# Binding a shallow surface on a Hymenobacter DUF4276 family protein

A surface rich in alanine poses a difficult chemical problem: its small side chains offer little to grip, so a binder must find close packing and hydrogen bonds where it can. The target, a DUF4276 family protein from Hymenobacter, presents such a site, with short side chains on its helices, a few larger hydrophobic ones, and a loop with exposed backbone. The binder is a 74-residue miniprotein. All structures and outcomes here come from computational prediction, and none has been measured experimentally.

Target sequence: MRVEFLLEEESAEAALKILVPKLLPPHYVARFRVFEGCTDLLHQLTDLLKGYRRRISQPGQQDLRIVVLLDADGIAARRLAQMEASAATAGLLSYAQASAGQVFYVLNALAVQELEAWFLGDRQAIQAAYARVHAHHFSGLPADPDTIPDAWETLLRVLQKADARAKKGKVRWAESIAPHLDIPANKSPSFQDFCQGLALL

Starting binder: SDADEAAQELLRMLFALAQGRFPPGISARRFKRRYRRLLARSEGSRFENYLRRYGRLLAAYALEKIEEYERRRR

Structure prediction before any mutation:
Amino acid sequence: MRVEFLLEEESAEAALKILVPKLLPPHYVARFRVFEGCTDLLHQLTDLLKGYRRRISQPGQQDLRIVVLLDADGIAARRLAQMEASAATAGLLSYAQASAGQVFYVLNALAVQELEAWFLGDRQAIQAAYARVHAHHFSGLPADPDTIPDAWETLLRVLQKADARAKKGKVRWAESIAPHLDIPANKSPSFQDFCQGLALL
Amino acid sequence: SDADEAAQELLRMLFALAQGRFPPGISARRFKRRYRRLLARSEGSRFENYLRRYGRLLAAYALEKIEEYERRRR
């Protein structure tokens, strides 16, 4: 089985290169394509999915699945509708359209409101990656990190409470925190939805 | 299961409306009634967490599309 991950930024690639081997069976082969942001990916998505549909129609090529991951950025419904429209136009059944037990070819997923919410969903993983971070540095933050509107800024503030020299580094954060994530315990609902969709590919 | 079928029907409706595909006789009132019925029947489905996360947002977006459609027809 081949899985093509279509990603809007490098930090998502960095996180998924670590997480996907933990979430997919060993015989699945993941490939990652990084775009120049959400607008770039969405403008190309329908044509990309049409190309994958043509590959899947060829003998011996049916073992291909596509995963699209975007940040919600406060417009989750619009972004889901756009991704689902692209899958429908391309003639590929999506996870959200599939009946129980039906084979689907596209998982359209969101990180809510952005990828760093997934890291804030596992405070112990952040502490494992950043030894100066302790429980009190998360004080005042909601338990559900998907309710945080500015997740990367929030993560930076947590790190700066522990070390005033901490700087923005989304790729470095993904590489440092993702190895420590306790997947079943993660408090991000969008992360759990993503993992559930991957488990059914 | 009956819950999975209700969830599937609900998601098909929500995405169709969000994309501007309106069945004959659609109205905001008919949509709200259908949404509530299907959501209740979808409890325990494989989409339970998905609908908990996105259901209200998709419904609000679909309703905006229906209301815009109704205004253009007046």

Initially, binder helices 1 and 3 lie against the target helix bearing A77, L80 and A81, while the binder loop carrying R46 and F47 meets the target stretch from Y95 to A100. Each variant is built on, and compared with, the best design so far, called the baseline. All changes are to the binder, and residues numbered above 74 belong to the target.

## 1. D4L/Q8M

In helix 1, D4 grazes target A100, while Q8 packs against Q97 and hydrogen-bonds to its backbone. The predicted verdict on D4L/Q8M is much weaker binding. No reliable bound arrangement emerges. Methionine cannot reproduce the amide's hydrogen bond, but either change could be responsible.

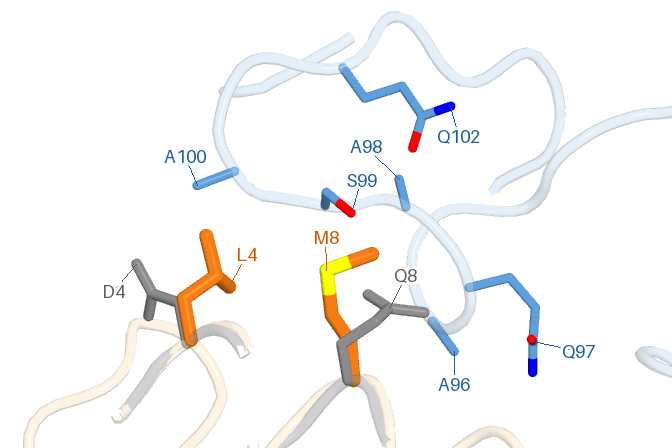
D4L/Q8M overlaid on the baseline pose near target Q97 and A100, with old side chains gray, new ones orange and target residues blue. Dashes in these pictures mark polar contacts in a single prediction; the text counts only contacts that most of the models share.

## 2. F15R/F47V

F15 in helix 1 rests on target L80, A81 and E84, and F47 in the loop on Y95 and A96. F15R/F47V is likely to be highly detrimental to binding. The binder cannot be placed with confidence, plausibly because a charged chain and a small branched one replace broad aromatic surfaces.

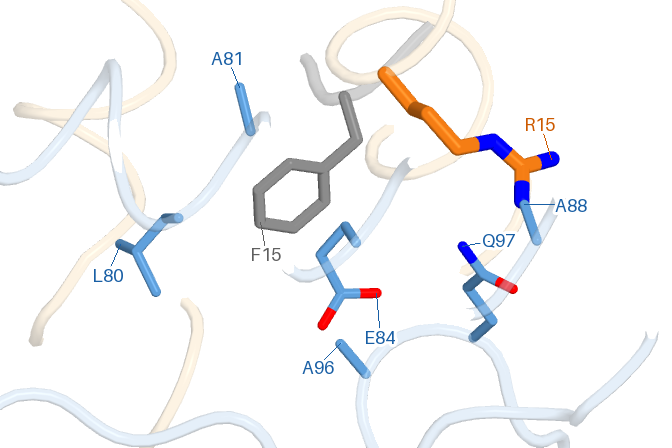
F15R beside target L80, A81 and E84.

## 3. L58I

L58 in helix 3 packs against target A77. For binding, L58I is predicted to be very harmful. Isoleucine keeps A77 and reaches L80, but binder F47 loses A96 and Y61 loses R78. Branching close to the backbone may disturb how the helix sits, although these modest shifts hardly explain so large a loss.

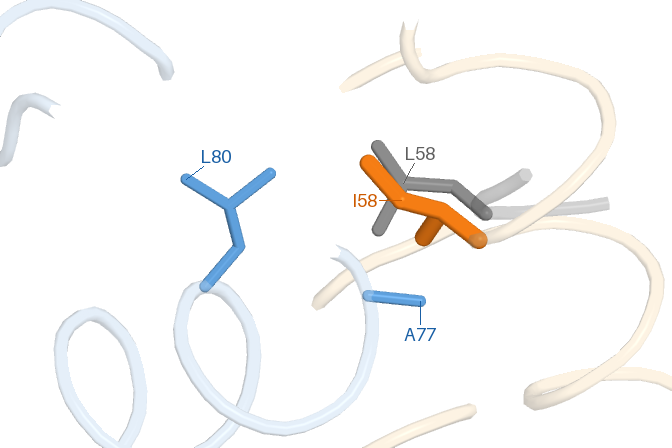
L58I beside target A77 and L80.

## 4. Y50V/Y54H/Y61F

Along helix 3, Y50 brushes target L80, Y95 and A96; Y54 covers A76, L80, L110 and V112; and Y61 lies on A77, R78 and A81. Y50V/Y54H/Y61F is flagged for a large predicted loss of affinity. No dependable pose results. Shrinking these tyrosines together probably erodes the helix's packing face.

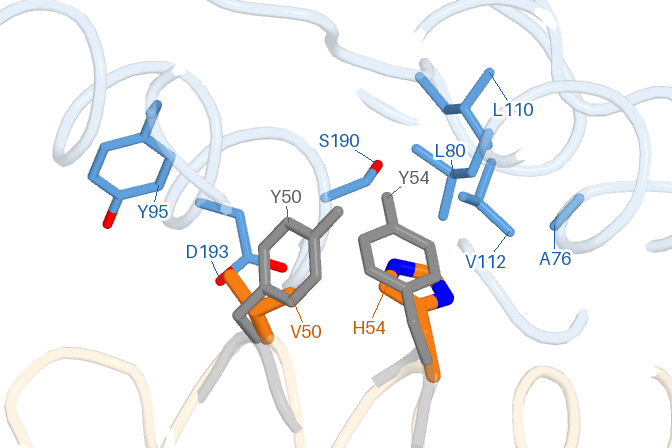
Y50V and Y54H overlaid on the baseline pose near target L80, Y95, L110 and V112.

## 5. D4V/A18P

In helix 1, D4 and A18 only skim target A100 and A81, respectively. The D4V/A18P variant is predicted to associate far less readily than the baseline. Both new residues pack against those partners, yet Q8's hydrogen bond moves from Q97 to A98, and R46 leaves A100. Proline could distort the helix, though valine may also contribute.

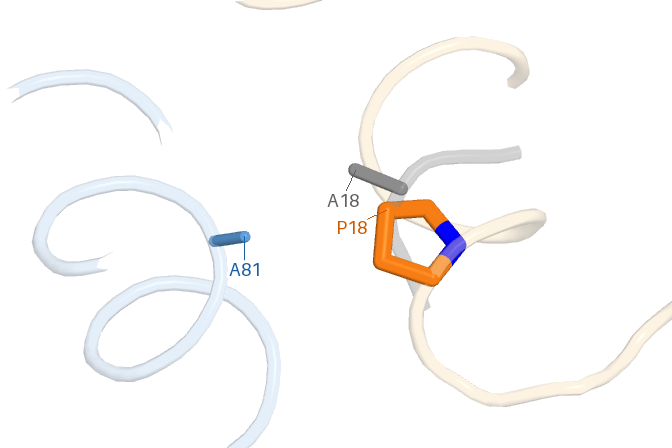
A18P beside target A81.

## 6. R46Q

R46 in the binder loop packs on target A100 and hydrogen-bonds to the backbone of A98 and S99. The computed verdict on R46Q is improved binding, and it becomes the baseline. Glutamine retains A100, adds L200 and hydrogen-bonds through its backbone to Q196, while D4 settles against A100. A neutral residue may suit this partly nonpolar spot better.

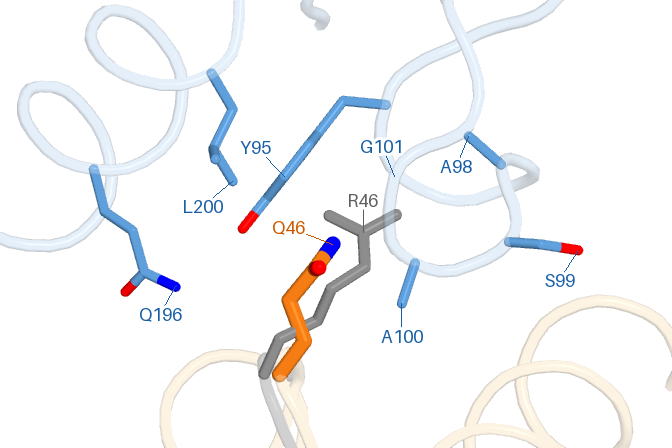
R46Q among target A100, Q196 and L200.

## 7. Q8T/N49R/Y54F

Q8 now packs on and hydrogen-bonds to target S99. In helix 3, N49 grazes D193 and Q196, and Y54 covers the patch around L80 and L110. Q8T/N49R/Y54F is likely to be detrimental to binding. Phenylalanine preserves the packing and arginine bonds to Q196, but threonine scarcely reaches the target loop. Binder R53 also loses P189 and a salt bridge to D193. These losses may outweigh the gains.

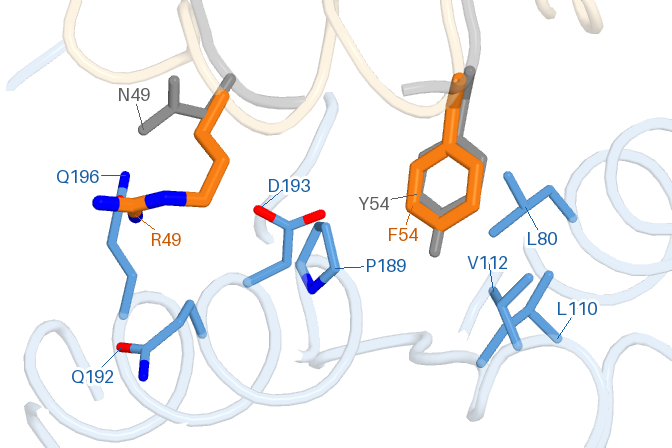
N49R and Y54F near target L80, L110, D193 and Q196.

## 8. Q8N/F47H/N49F

Q8 engages target S99, F47 packs on Y95 and A96, and N49 lies at the margin near Q196. For binding, Q8N/F47H/N49F is predicted to be beneficial, and all three changes are carried forward. N8 hydrogen-bonds to the backbone of A98, and H47 to that of Y95 while still packing there. F49 makes little contact. Binder Q46 trades its Q196 bond for bonds to Y95 and G101. Better pairing with the target backbone is a plausible shared cause.

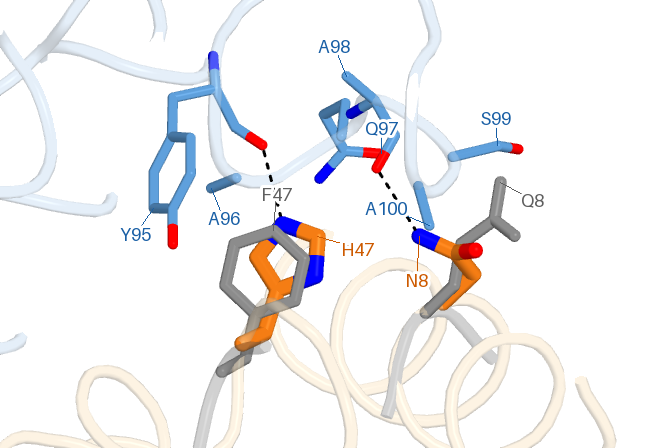
Q8N and F47H beside target Y95, A98 and S99.

## 9. L11K/R12F/L58A

In helix 1, L11 lightly touches target A96 and Q97, and R12 brushes Q97; L58 rests on A77. L11K/R12F/L58A is flagged for a severe predicted drop in affinity. The complex has no trustworthy pose. Lysine may put charge in a sheltered position, and alanine may leave a gap against A77.

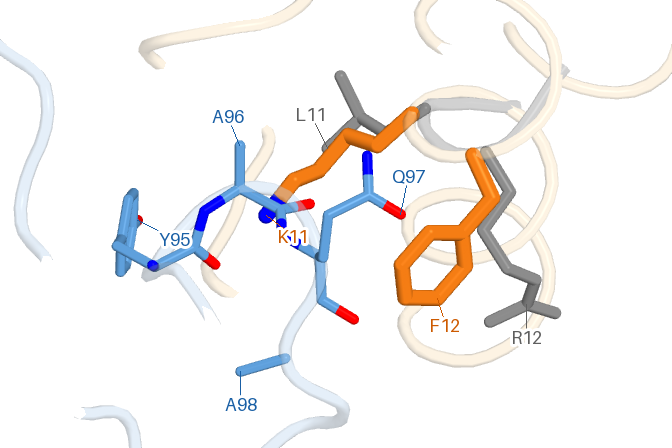
L11K and R12F overlaid on the baseline pose near target A96 and Q97.

## 10. D4W

D4, near the start of helix 1, packs on target A100. The D4W variant is expected to associate less readily than the baseline. Tryptophan keeps that contact, but hydrogen bonds from N8 to A98 and from Q46 to Y95 and G101 disappear. A hydrophobic residue here appears to unsettle the neighbouring polar contacts.

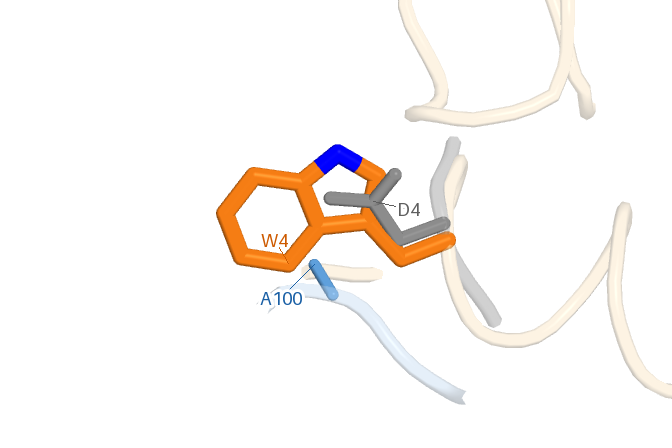
D4W beside target A100.

## 11. D4L

The same aspartate, lying against target A100, now becomes leucine. The predicted verdict on D4L is much worse binding. Leucine packs on S99 and A100, but N8's bond shifts from A98 to S99 and Q46 loses G101. Since leucine fares worse than tryptophan, bulk alone is not the explanation; aspartate may also stabilize the helix's first turn.

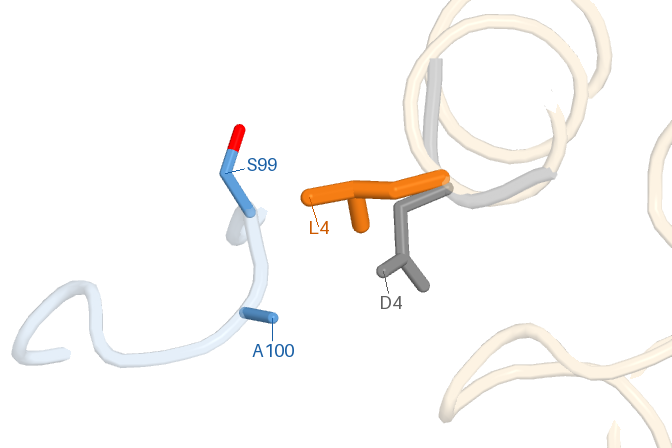
D4L beside target S99 and A100.

## 12. F15M/R53M/Y54H

F15 lies on target L80, A81 and E84, while in helix 3 R53 packs on P189 and Y54 on L80 and L110. F15M/R53M/Y54H is likely to be strongly detrimental to binding. M53 touches V112, P189 and S190, but M15 leaves L80 and A81, and H54 loses L110. Thinner hydrophobic packing is a possible cause.

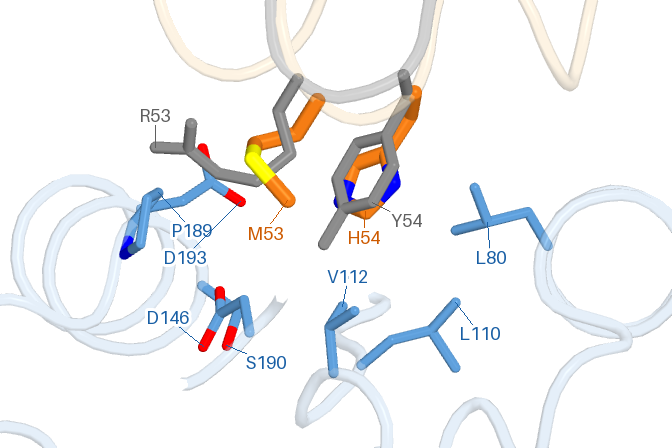
R53M and Y54H near target L80, L110, V112 and P189.

## 13. R53M

R53, which rests on target P189, is now changed alone. For binding, R53M is predicted to be very harmful. The binder adopts a different pose, in which methionine has no stable target contact. This position may help fix the binder's orientation, though the contacts do not reveal how.

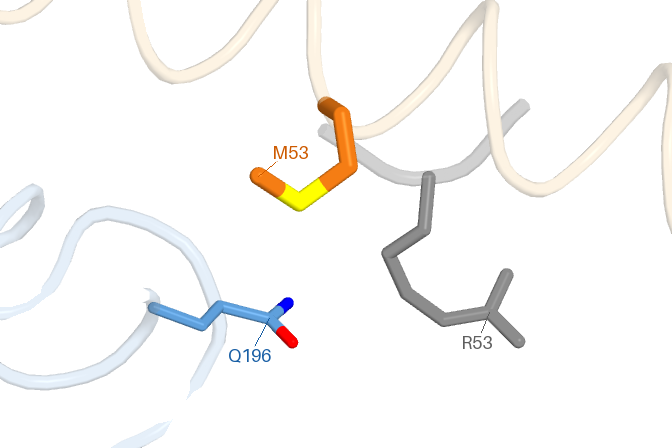
R53M near target Q196, with the baseline binder overlaid on the variant's pose.

## 14. Q46W/F49Q

Q46 packs on target A100 and L200 and hydrogen-bonds to Y95 and G101, whereas F49 only brushes Q196. Q46W/F49Q is flagged for a predicted affinity gain and becomes the baseline. W46 keeps the bond from its backbone to Y95 and spreads over Y95, A98, S99, A100 and F104. Q49 merely grazes D193. The broad indole ring is a plausible contributor, although neither change is tested alone.

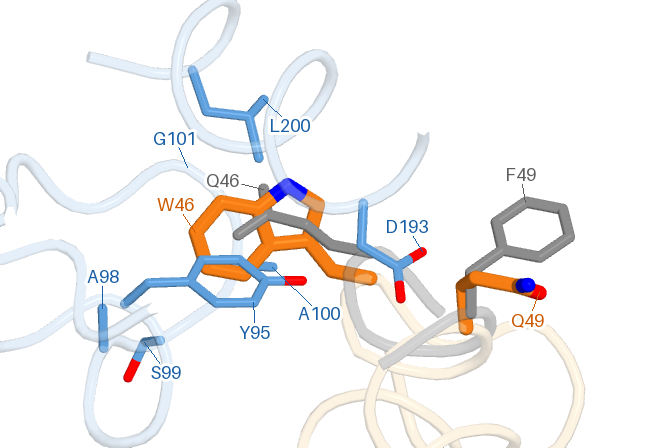
Q46W and F49Q near target Y95, A98, A100 and D193.

## 15. N8L/R53L

N8 hydrogen-bonds to the backbone of target A98, and R53 packs on P189 and forms a salt bridge with D193. The N8L/R53L variant is predicted to associate about as readily as the baseline, which is retained. L8 packs along Q97, A98 and S99, and L53 on P189, S190 and D193, while Q49 gains bonds to Q192 and Q196. These contacts may offset the lost polar ones, suggesting that neither the amide at 8 nor the charge at 53 is indispensable here.

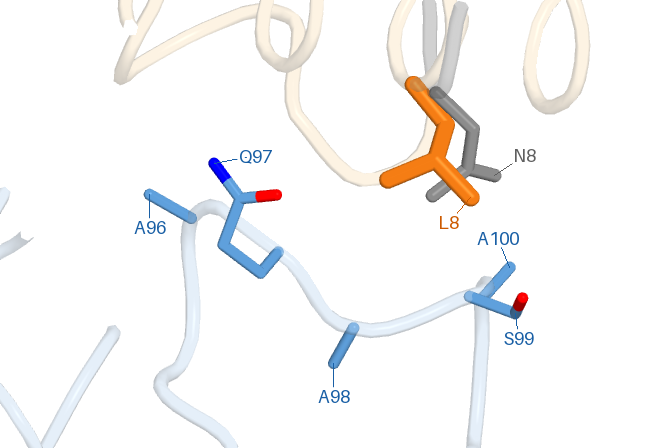
N8L beside target Q97, A98 and S99.

## 16. W46T/Y54M

W46 covers the target loop together with Y95 and F104, and Y54 packs on L80 and L110. The computed verdict on W46T/Y54M is far poorer binding. Threonine makes only glancing contact, methionine loses L110, and binder H47 loses a hydrogen bond to A98. The smaller side chains probably leave both patches underfilled.

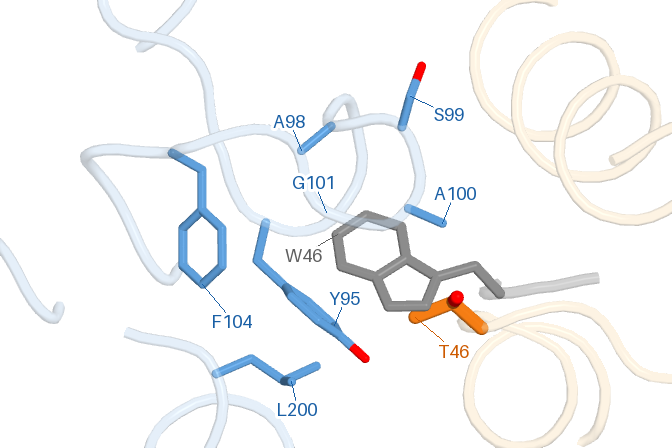
W46T beside target Y95, A100 and F104.

## What the target wants from a binder

The best design is variant 14, which carries Q8N/R46W/F47H/N49Q relative to the start. Its interface is modelled with confidence, and its predicted binding is far better than the starting binder's.

Final binder: SDADEAANELLRMLFALAQGRFPPGISARRFKRRYRRLLARSEGSWHEQYLRRYGRLLAAYALEKIEEYERRRR

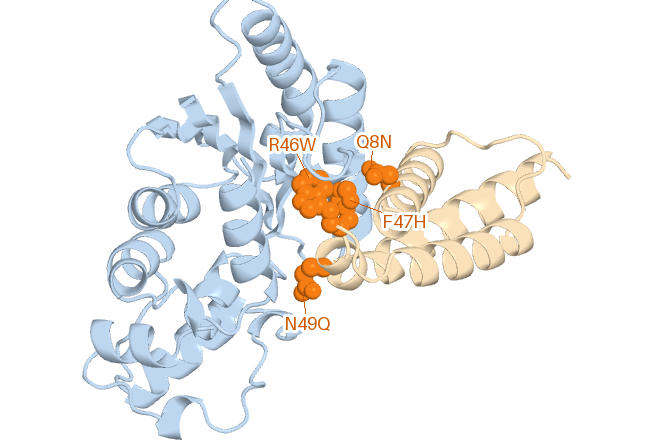
The final complex, with the target pale blue, the binder pale orange and side chains that differ from the start shown as orange spheres.

The predictions favor a binder that covers the target's shallow helical surface while pairing with the backbone around its loop. In the best design, binder F15, Y54, L58 and Y61 supply aromatic and leucine packing around target A77, L80, A81 and L110, and Y50 lies on Y95 and A96. At the loop, the favored combination is a broad ring at 46, a hydrogen-bonding ring at 47 and a short amide at 8, although these residues all arrive alongside other changes.

Aspartate is preferred at binder position 4 and arginine serves well at 53, with leucines at 8 and 53 tolerated as a pair. Position 49 remains peripheral. The clearest changes to avoid are hydrophobic replacements at 4, methionine at 53 and isoleucine at 58. Combined variants also argue, less directly, against proline within helix 1 and against shrinking the aromatic side chains at 15, 46 and 54.